Changes to a nanobody against a Flavobacteriaceae methyltransferase

A proline, the second of a consecutive pair in a loop, marked the site on this class I SAM-dependent methyltransferase from Flavobacteriaceae. Every structure and binding outcome here was computed, and none was measured.

Target: MTYFEFSAYLRFLLKSTNAHGVHSPFVFNYVTQCLSSKKKHSKDKSINVLLNSIAYFSAKSIWIAEGSKAQKIVKKYDSNLIWNTPPFDILFFEELDKKGFMTLLSEGKIHNDTIIFINSIYTNPQKHELWKELINIPGITVSMDMFHLGALSIRKEQLKQHFTIRI

Starting nanobody, numbered sequentially along its chain: QVQLQESGGGLVQAGGSLRLSCAASGSIPSNSAMTWYRQAPGKQREWVATMIDDGRTYYASSVEGRFTLSRDNAKNTVYLQMNSLKPEDTAVYYCNLATSSSQYWGQGTQVTVSS

This is the structural model for those sequences.
């Protein structure tokens, strides 16, 4: 763990909240019914969140970064998913910048209920800066910083809110 | 294996309507999606609309409100009703069936919208 990542982890712990402090029904239900699950499919926390979220959101069409560990594991664990067919219910990126997000919108690859995951948002200052730029995009209403990964939602019915959630 | 047959293309004046059909032959597995794409000359293939096997439908912003997906499960057919057609809708329209293991493509049907 680098100095940057360690210091970021300490700041994350100070900001993080439990489910009882969450005032969004959408986020509250996700935290309590999915993120707090004791089902562990993998030692990798990000992959475990991904697998639990596929089940929670009843995701069918998904995109996962090519050649990633997550792609290999999910393909082994769930043979019923539809791959690479837009629009996606879940996308899982190793890296995403503002231009990449705007391309997803313009090409019609996401819908109101899509969840976008970005892995390893605290690995180095550059990745964390990309995360901070993304959450400030006006069309992104919900962001969830889970330290090991981030999640973004464009749900129009949600107020623009940024959550820091311990998993 | 699955074979897809598109039909219903043709020439129509702007403001008119067409109904495209995509009929699937063979056994369609569960956990599948039927998708329409289109490709105009000199342009990249563009996503138009998707129907998931659970009934959910999605539309590209350029066609939303004008195009409507429906299906006839007895005939294994998905329909694309295209209303208020514009010259920029001119393209070859392709049907795609995606499953967990494979994708299948139709031959395409030409839609031409004149002003």
């Amino acid at each position: 763990m680098t100095y940057f990542e360690f210091s970021a982890y300490l700041r994350f712990l100070l900001k993080s909240t439990n489910a009882h402090g969450v005032h969004s029904p959408f986020v509250f239900n996700y935290v309590t019914q999915c993120l707090s699950s004791k089902k562990k499919h993998s030692k990798d926390k990000s992959i475990n969140v991904l697998l639990n979220s596929i089940a929670y959101f009843s995701a069918k069409s998904i995109w996962i970064a090519e050649g990633s560990k997550a792609q290999k594991i999910v393909k082994k664990y769930d043979s019923n998913l539809i791959w690479n067919t837009p629009p996606f219910d879940i996308l899982f990126f190793e890296e995403l910048d503002k231009k990449g997000f705007m391309t997803l919108l313009s090409e019609g690859k996401i819908h109101n209920d899509t969840i976008i995951f970005i892995n390893s948002i605290y690995t180095n200052p550059q990745k964390h800066e990309l995360w901070k730029e993304l959450i400030n995009i006006p069309g992104i209403t919900v962001s969830m910083d889970m330290f090991h990964l981030g999640a973004l939602s464009i749900r129009k019915e949600q107020l623009k809110q940024h959550f820091t959630i311990r998993i | 294996q699955v074979q897809l047959q598109e039909s219903g293309g043709g020439l129509v004046q702007a403001g008119g309507s067409l109904r495209l059909s995509c009929a699937a032959s063979g056994s369609i597995p569960s956990n599948s999606a039927m998708t329409w794409y289109r490709q105009a000359p000199g342009k990249q293939r563009e996503w138009v609309a998707t129907m998931i096997d659970d009934g959910r439908t999605y539309y590209a912003s350029s066609v939303e409100g004008r195009f409507t997906l429906s299906r006839d499960n007895a005939k294994n057919t998905v329909y694309l009703q295209m209303n208020s057609l514009k010259p920029e809708d001119t393209a070859v329209y392709y049907c795609n069936l995606a499953t967990s293991s494979s994708q299948y493509w139709g031959q395409g049907t030409q839609v031409t919208v004149s002003s």

That proline, target P87, lay against binder W47, T50 and Y58, and T50 hydrogen-bonded to the backbone of target P86. Binder D53 and R56 formed salt bridges with target K60 and D89, while binder N31 and S100 met target N80. Each mutant was made from the reference, the best design so far, and compared with it.

The first mutant, S to A at position 32 with Y to F at position 58, ranked much lower. Binder S32 had only grazed target I82, whereas Y58 had rested on target P87 and H111. Both changes removed a hydroxyl, but with no reliable pose for the mutant, neither could be singled out.

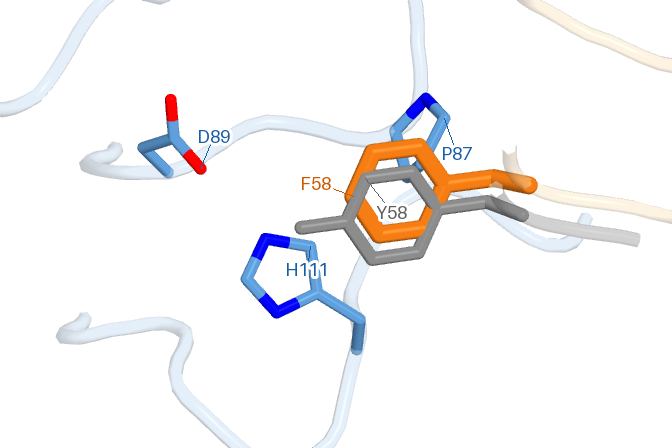
Y to F at position 58 near target P87, D89 and H111, with the old side chain gray, the new one orange and target residues blue. Each close-up shows one of several predicted models, with close polar atoms joined by dashes; the text counts only contacts that most of the models share.

With D to P at position 53, predicted binding was much weaker. The model could not place the mutant confidently. Proline cannot keep the aspartate's salt bridge to target K60, and it may also have strained CDR2.

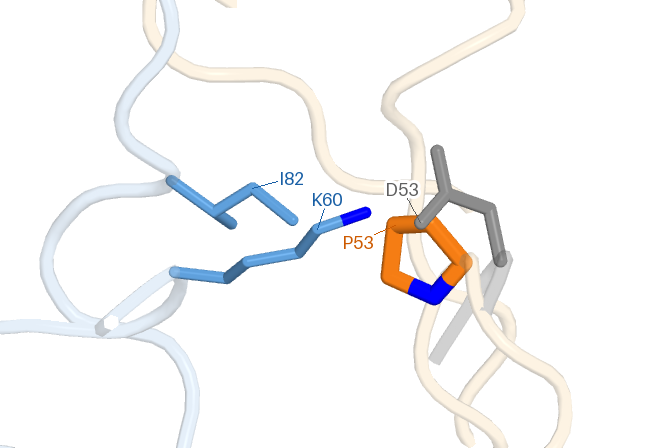
D to P at position 53, overlaid on the earlier pose, with target K60 and I82.

R to G at position 56 made the nanobody much less likely to bind, by the model. No dependable pose emerged, plausibly because glycine left target D89 without its charged partner and loosened CDR2.

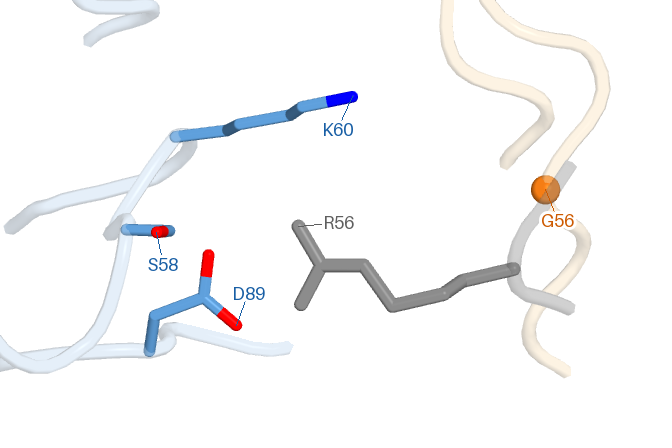
R to G at position 56 with target S58, K60 and D89.

Y to S at position 58 with Q to H at position 103 ranked much higher and became the reference. The serine kept target P87 but lost H111. In CDR3, Q103 had only brushed target W83, N84 and T85, whereas histidine hydrogen-bonded to the W83 backbone, perhaps anchoring the loop. Binder A33 gained target I82, T50 settled against P86, and W47 exchanged P87 for K109. This mutant alone could not apportion the credit.

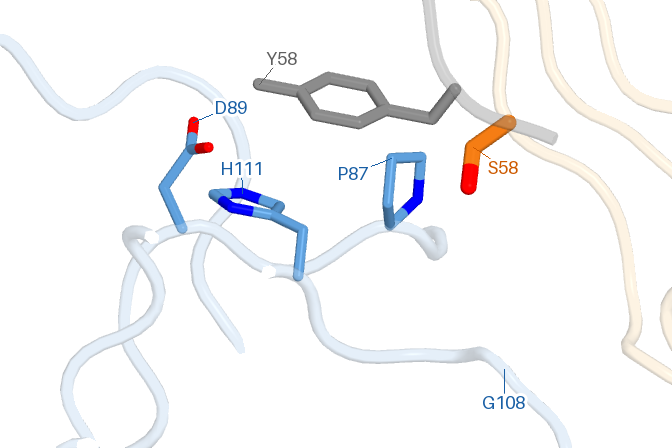
Y to S at position 58 with target P87, D89, G108 and H111.

After S to K at position 100, the modelled interaction got much weaker. Serine had hydrogen-bonded to the backbone of target S79 and lain against N80. A long, charged lysine may not have fitted there, though no trustworthy pose was available to show it.

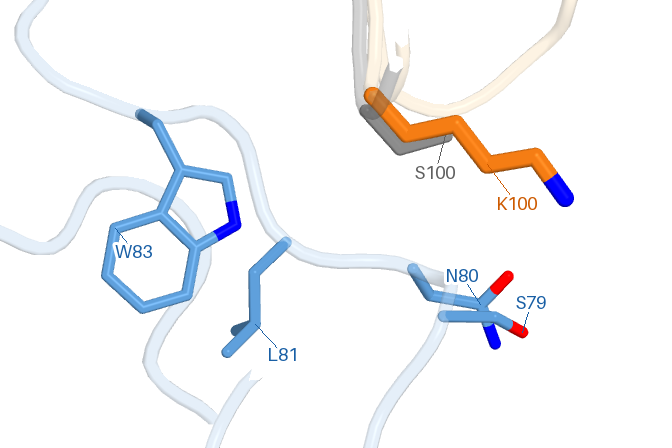
S to K at position 100 with target S79, N80, L81 and W83.

The mutant with N to R at position 31 and A to K at position 33 was expected to be a much weaker binder. These CDR1 residues had touched target N80 and I82, respectively. The pose became uncertain, and crowding or added positive charge near target K60 could have been responsible.

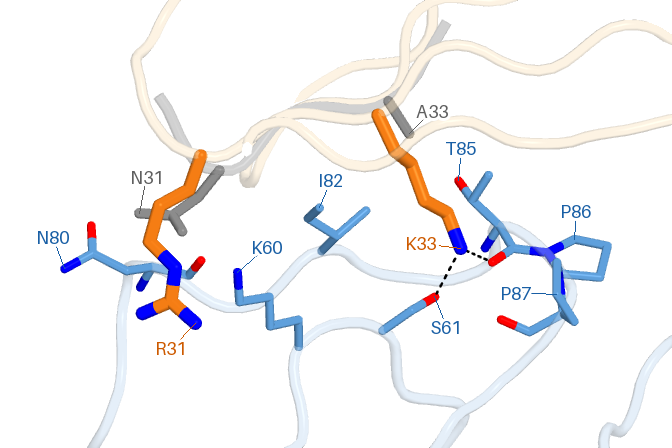
N to R at position 31 and A to K at position 33, with target K60, N80 and I82 among the residues drawn.

N to S at position 31 with R to F at position 56 ranked far lower, without a credible pose. Serine shortened the side chain facing target N80, and phenylalanine could not pair with target D89. Either loss might have mattered.

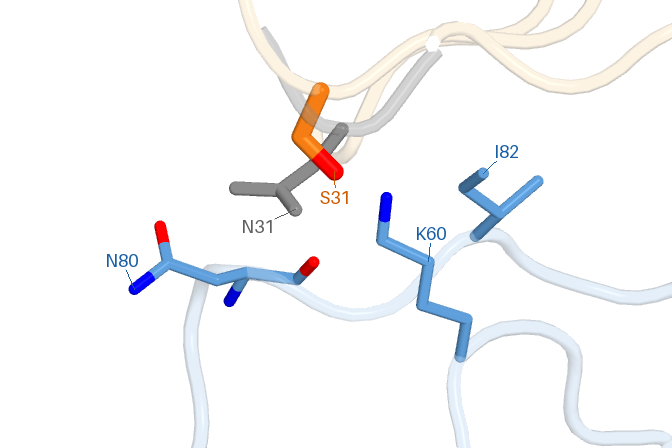
N to S at position 31, overlaid on the earlier pose, with target K60, N80 and I82.

For N to Y at position 31, predicted binding was weaker. The ring kept target N80 and reached K60, but binder S100 lost its contact with N80. The extra bulk seemed to disturb the neighboring fit.

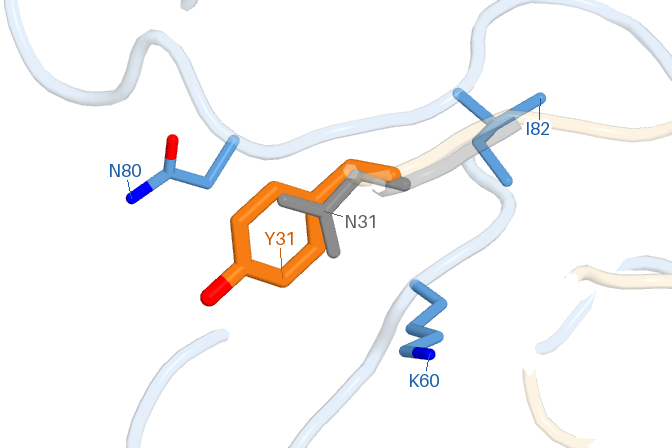
N to Y at position 31 with target K60, N80 and I82.

A to Y at position 33 with Y to L at position 59 ranked lower. Y33 spread from target I82 to S61 and T85, while binder position 59 still only skimmed target G108. Binder N31 traded packing on target N80 for a hydrogen bond to its backbone, T50 lost packing on target P86, and the R56 salt bridge broke. The new ring may have pushed CDR2 away.

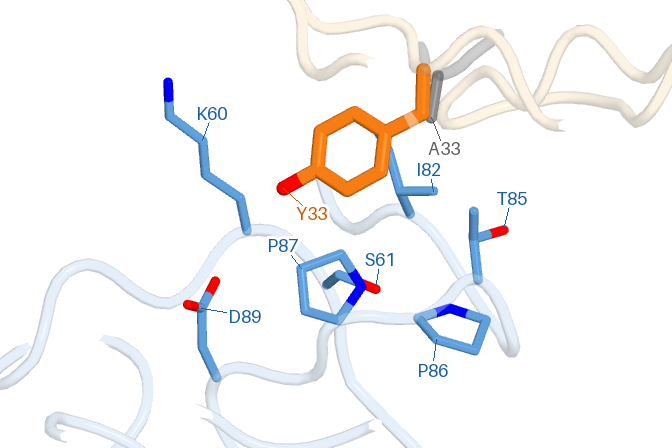
A to Y at position 33, with target S61, I82 and T85 among the residues drawn.

I to V at position 52 with Y to W at position 59 left predicted binding about the same. Both CDR2 positions had only faint target contacts before and after, which probably explained the tolerance, although binder A33 lost target I82.

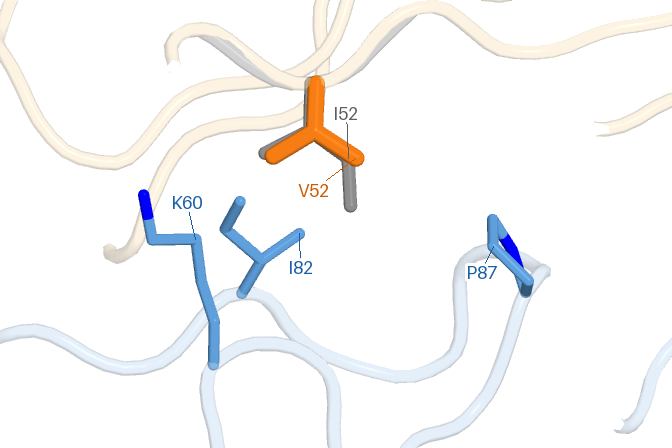
I to V at position 52 with target K60, I82 and P87.

With S to Y at position 58, the modelled interaction got stronger, and this mutant became the reference. The restored ring covered target H111 as well as P87, probably a better match for these cyclic side chains than serine. Binder W47 returned from target K109 to P87, though T50 lost packing on P86 and binder D54 lost a salt bridge to target K60. Only H103 now differed from the start, so the earlier gain could be assigned to it.

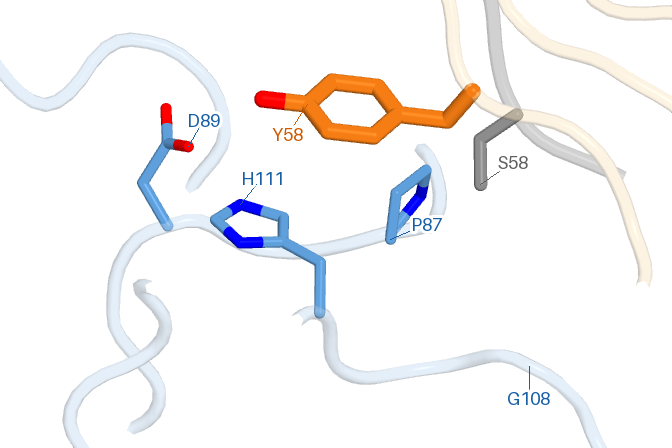
S to Y at position 58 with target P87, D89, G108 and H111.

A to Q at position 33 with S to A at position 102 was much less likely to bind, by the model. Q33 kept target I82, and binder position 102 had no lasting contact either way. Binder N31 gained a hydrogen bond to the target N80 backbone, but Y58 slid from target P87 to D113, and W47 and T50 lost their hold on P86. The longer glutamine may have shifted the nanobody off the prolines.

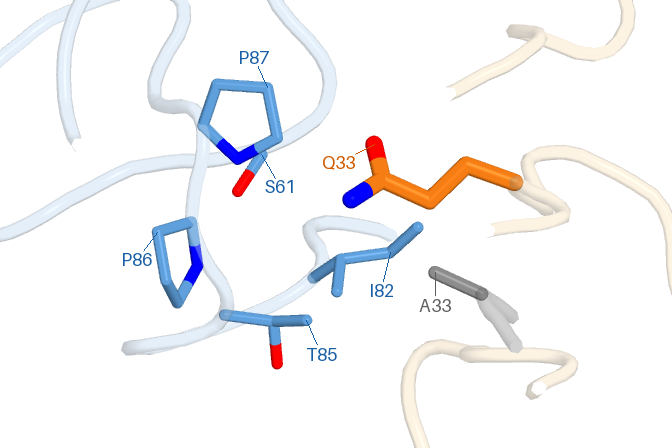
A to Q at position 33 with target S61, I82, T85, P86 and P87.

A to Q at position 98 ranked much lower. Alanine had sat against target T85 in what was probably too tight a space for glutamine, and the mutant had no convincing pose.

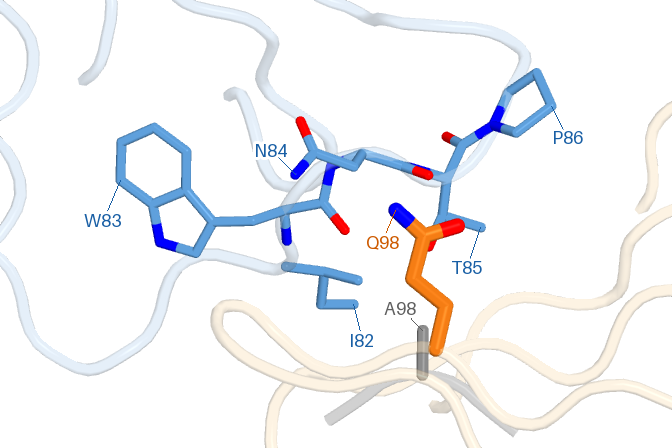
A to Q at position 98, overlaid on the earlier pose, with target I82, W83, N84, T85 and P86.

After S to F at position 32, predicted binding was essentially unchanged. Like the serine, the ring only grazed target I82, suggesting that it pointed away from the interface.

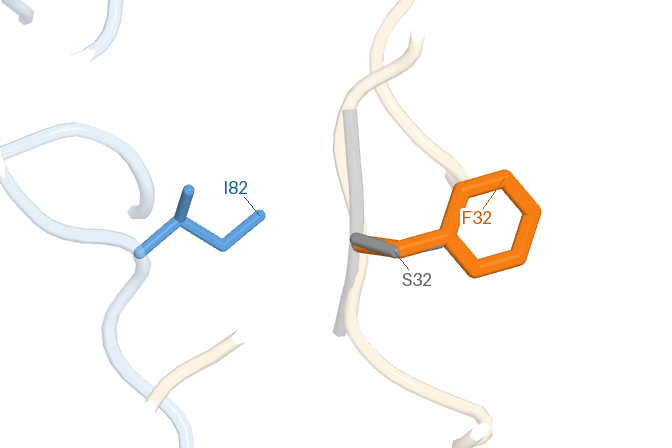
S to F at position 32 with target I82.

The mutant with A to L at position 33 and S to T at position 100 was expected to be a weaker binder. L33 added target T85 to I82, and T100 leaned on target N80, where serine by now only brushed S79, L81 and W83. Binder N31, Y58 and H103 gained hydrogen bonds to target K60, D113 and T85, respectively. These apparently did not offset W47 and T50 losing their hold on target P86, and Y58 leaving P87.

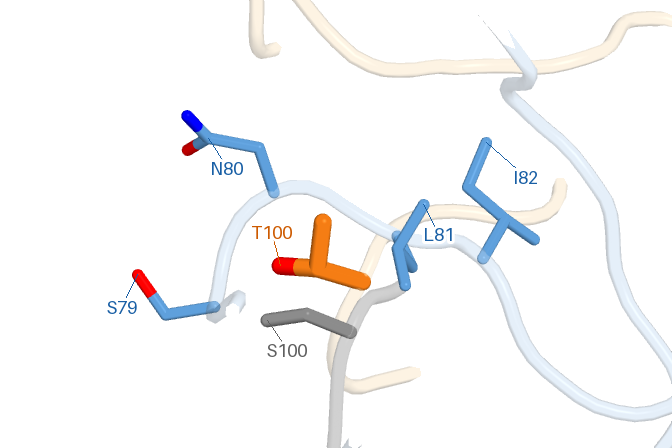
S to T at position 100 with target S79, N80, L81 and I82.

S to N at position 32 with T to W at position 50 made the modelled interaction much weaker. Binder position 32 stayed marginal. W50 touched target S61, P87 and H111 but lacked threonine's hydrogen bond to the P86 backbone. Despite new hydrogen bonds elsewhere, binder W47 left target P86, Y58 left P87, and H103 lost its bond to W83. The indole probably crowded the site.

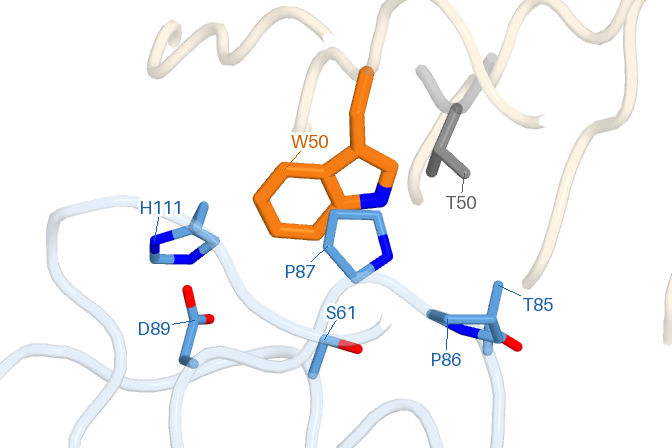
T to W at position 50, with target S61, P86, P87 and H111 among the residues drawn.

N to Q at position 31 ranked far lower. In this reference, asparagine both touched and hydrogen-bonded to target N80. Glutamine kept the contact but lost the bond, suggesting that one extra methylene misplaced the amide.

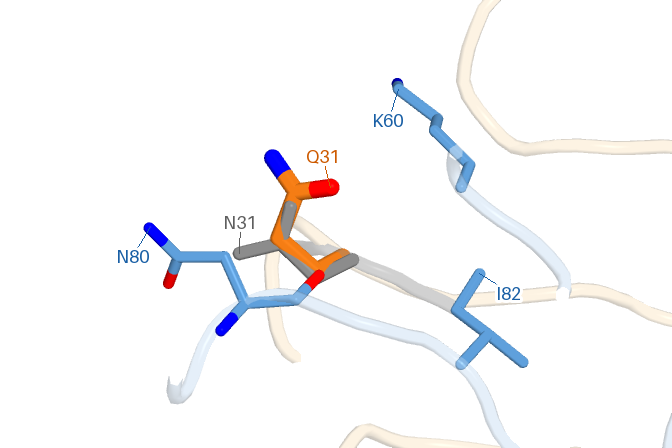
N to Q at position 31 with target K60, N80 and I82.

With N to H at position 31 and S to R at position 100, predicted binding was much weaker, and the pose was unresolved. Binder N31 had bonded to target N80, while S100 lay lightly against the same loop. Either larger side chain may have fitted poorly.

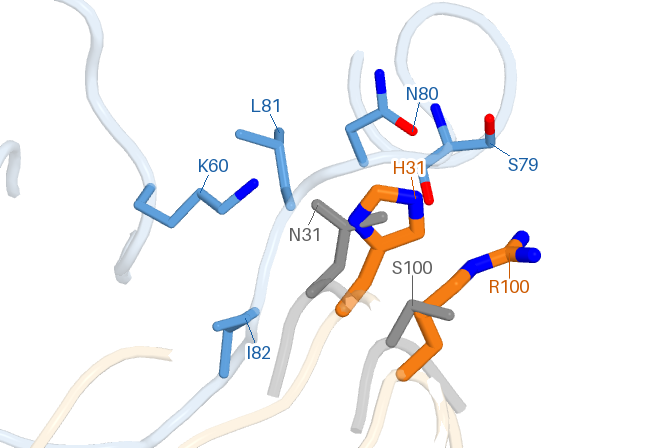
N to H at position 31 and S to R at position 100 with target K60, S79, N80, L81 and I82.

The best design overall carried only Q to H at position 103. It ranked far higher than the start and had a confidently predicted interface.

Final nanobody: QVQLQESGGGLVQAGGSLRLSCAASGSIPSNSAMTWYRQAPGKQREWVATMIDDGRTYYASSVEGRFTLSRDNAKNTVYLQMNSLKPEDTAVYYCNLATSSSHYWGQGTQVTVSS

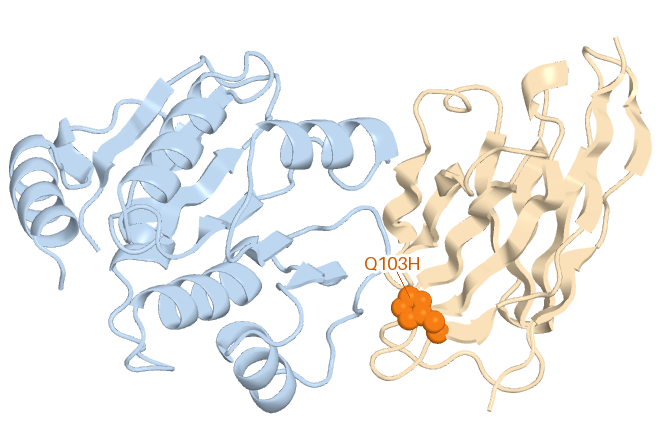
The whole final complex, with the target pale blue, the binder pale orange and the side chain that differs from the start as orange spheres.

The predictions favored a binder that held the target's P86 and P87 with aromatic W47 and Y58 and a small, hydrogen-bonding T50. They favored acidic D53 opposite target K60, basic R56 opposite target D89, asparagine at position 31 for target N80, and histidine at position 103 for the target W83 backbone. Binder positions 33, 98 and 100 appeared to need small side chains, while 32, 52 and 59 tolerated some changes. The things to avoid, by the model, were removing the salt bridges of D53 and R56 and adding bulk that bought new contacts at the expense of those on the proline pair.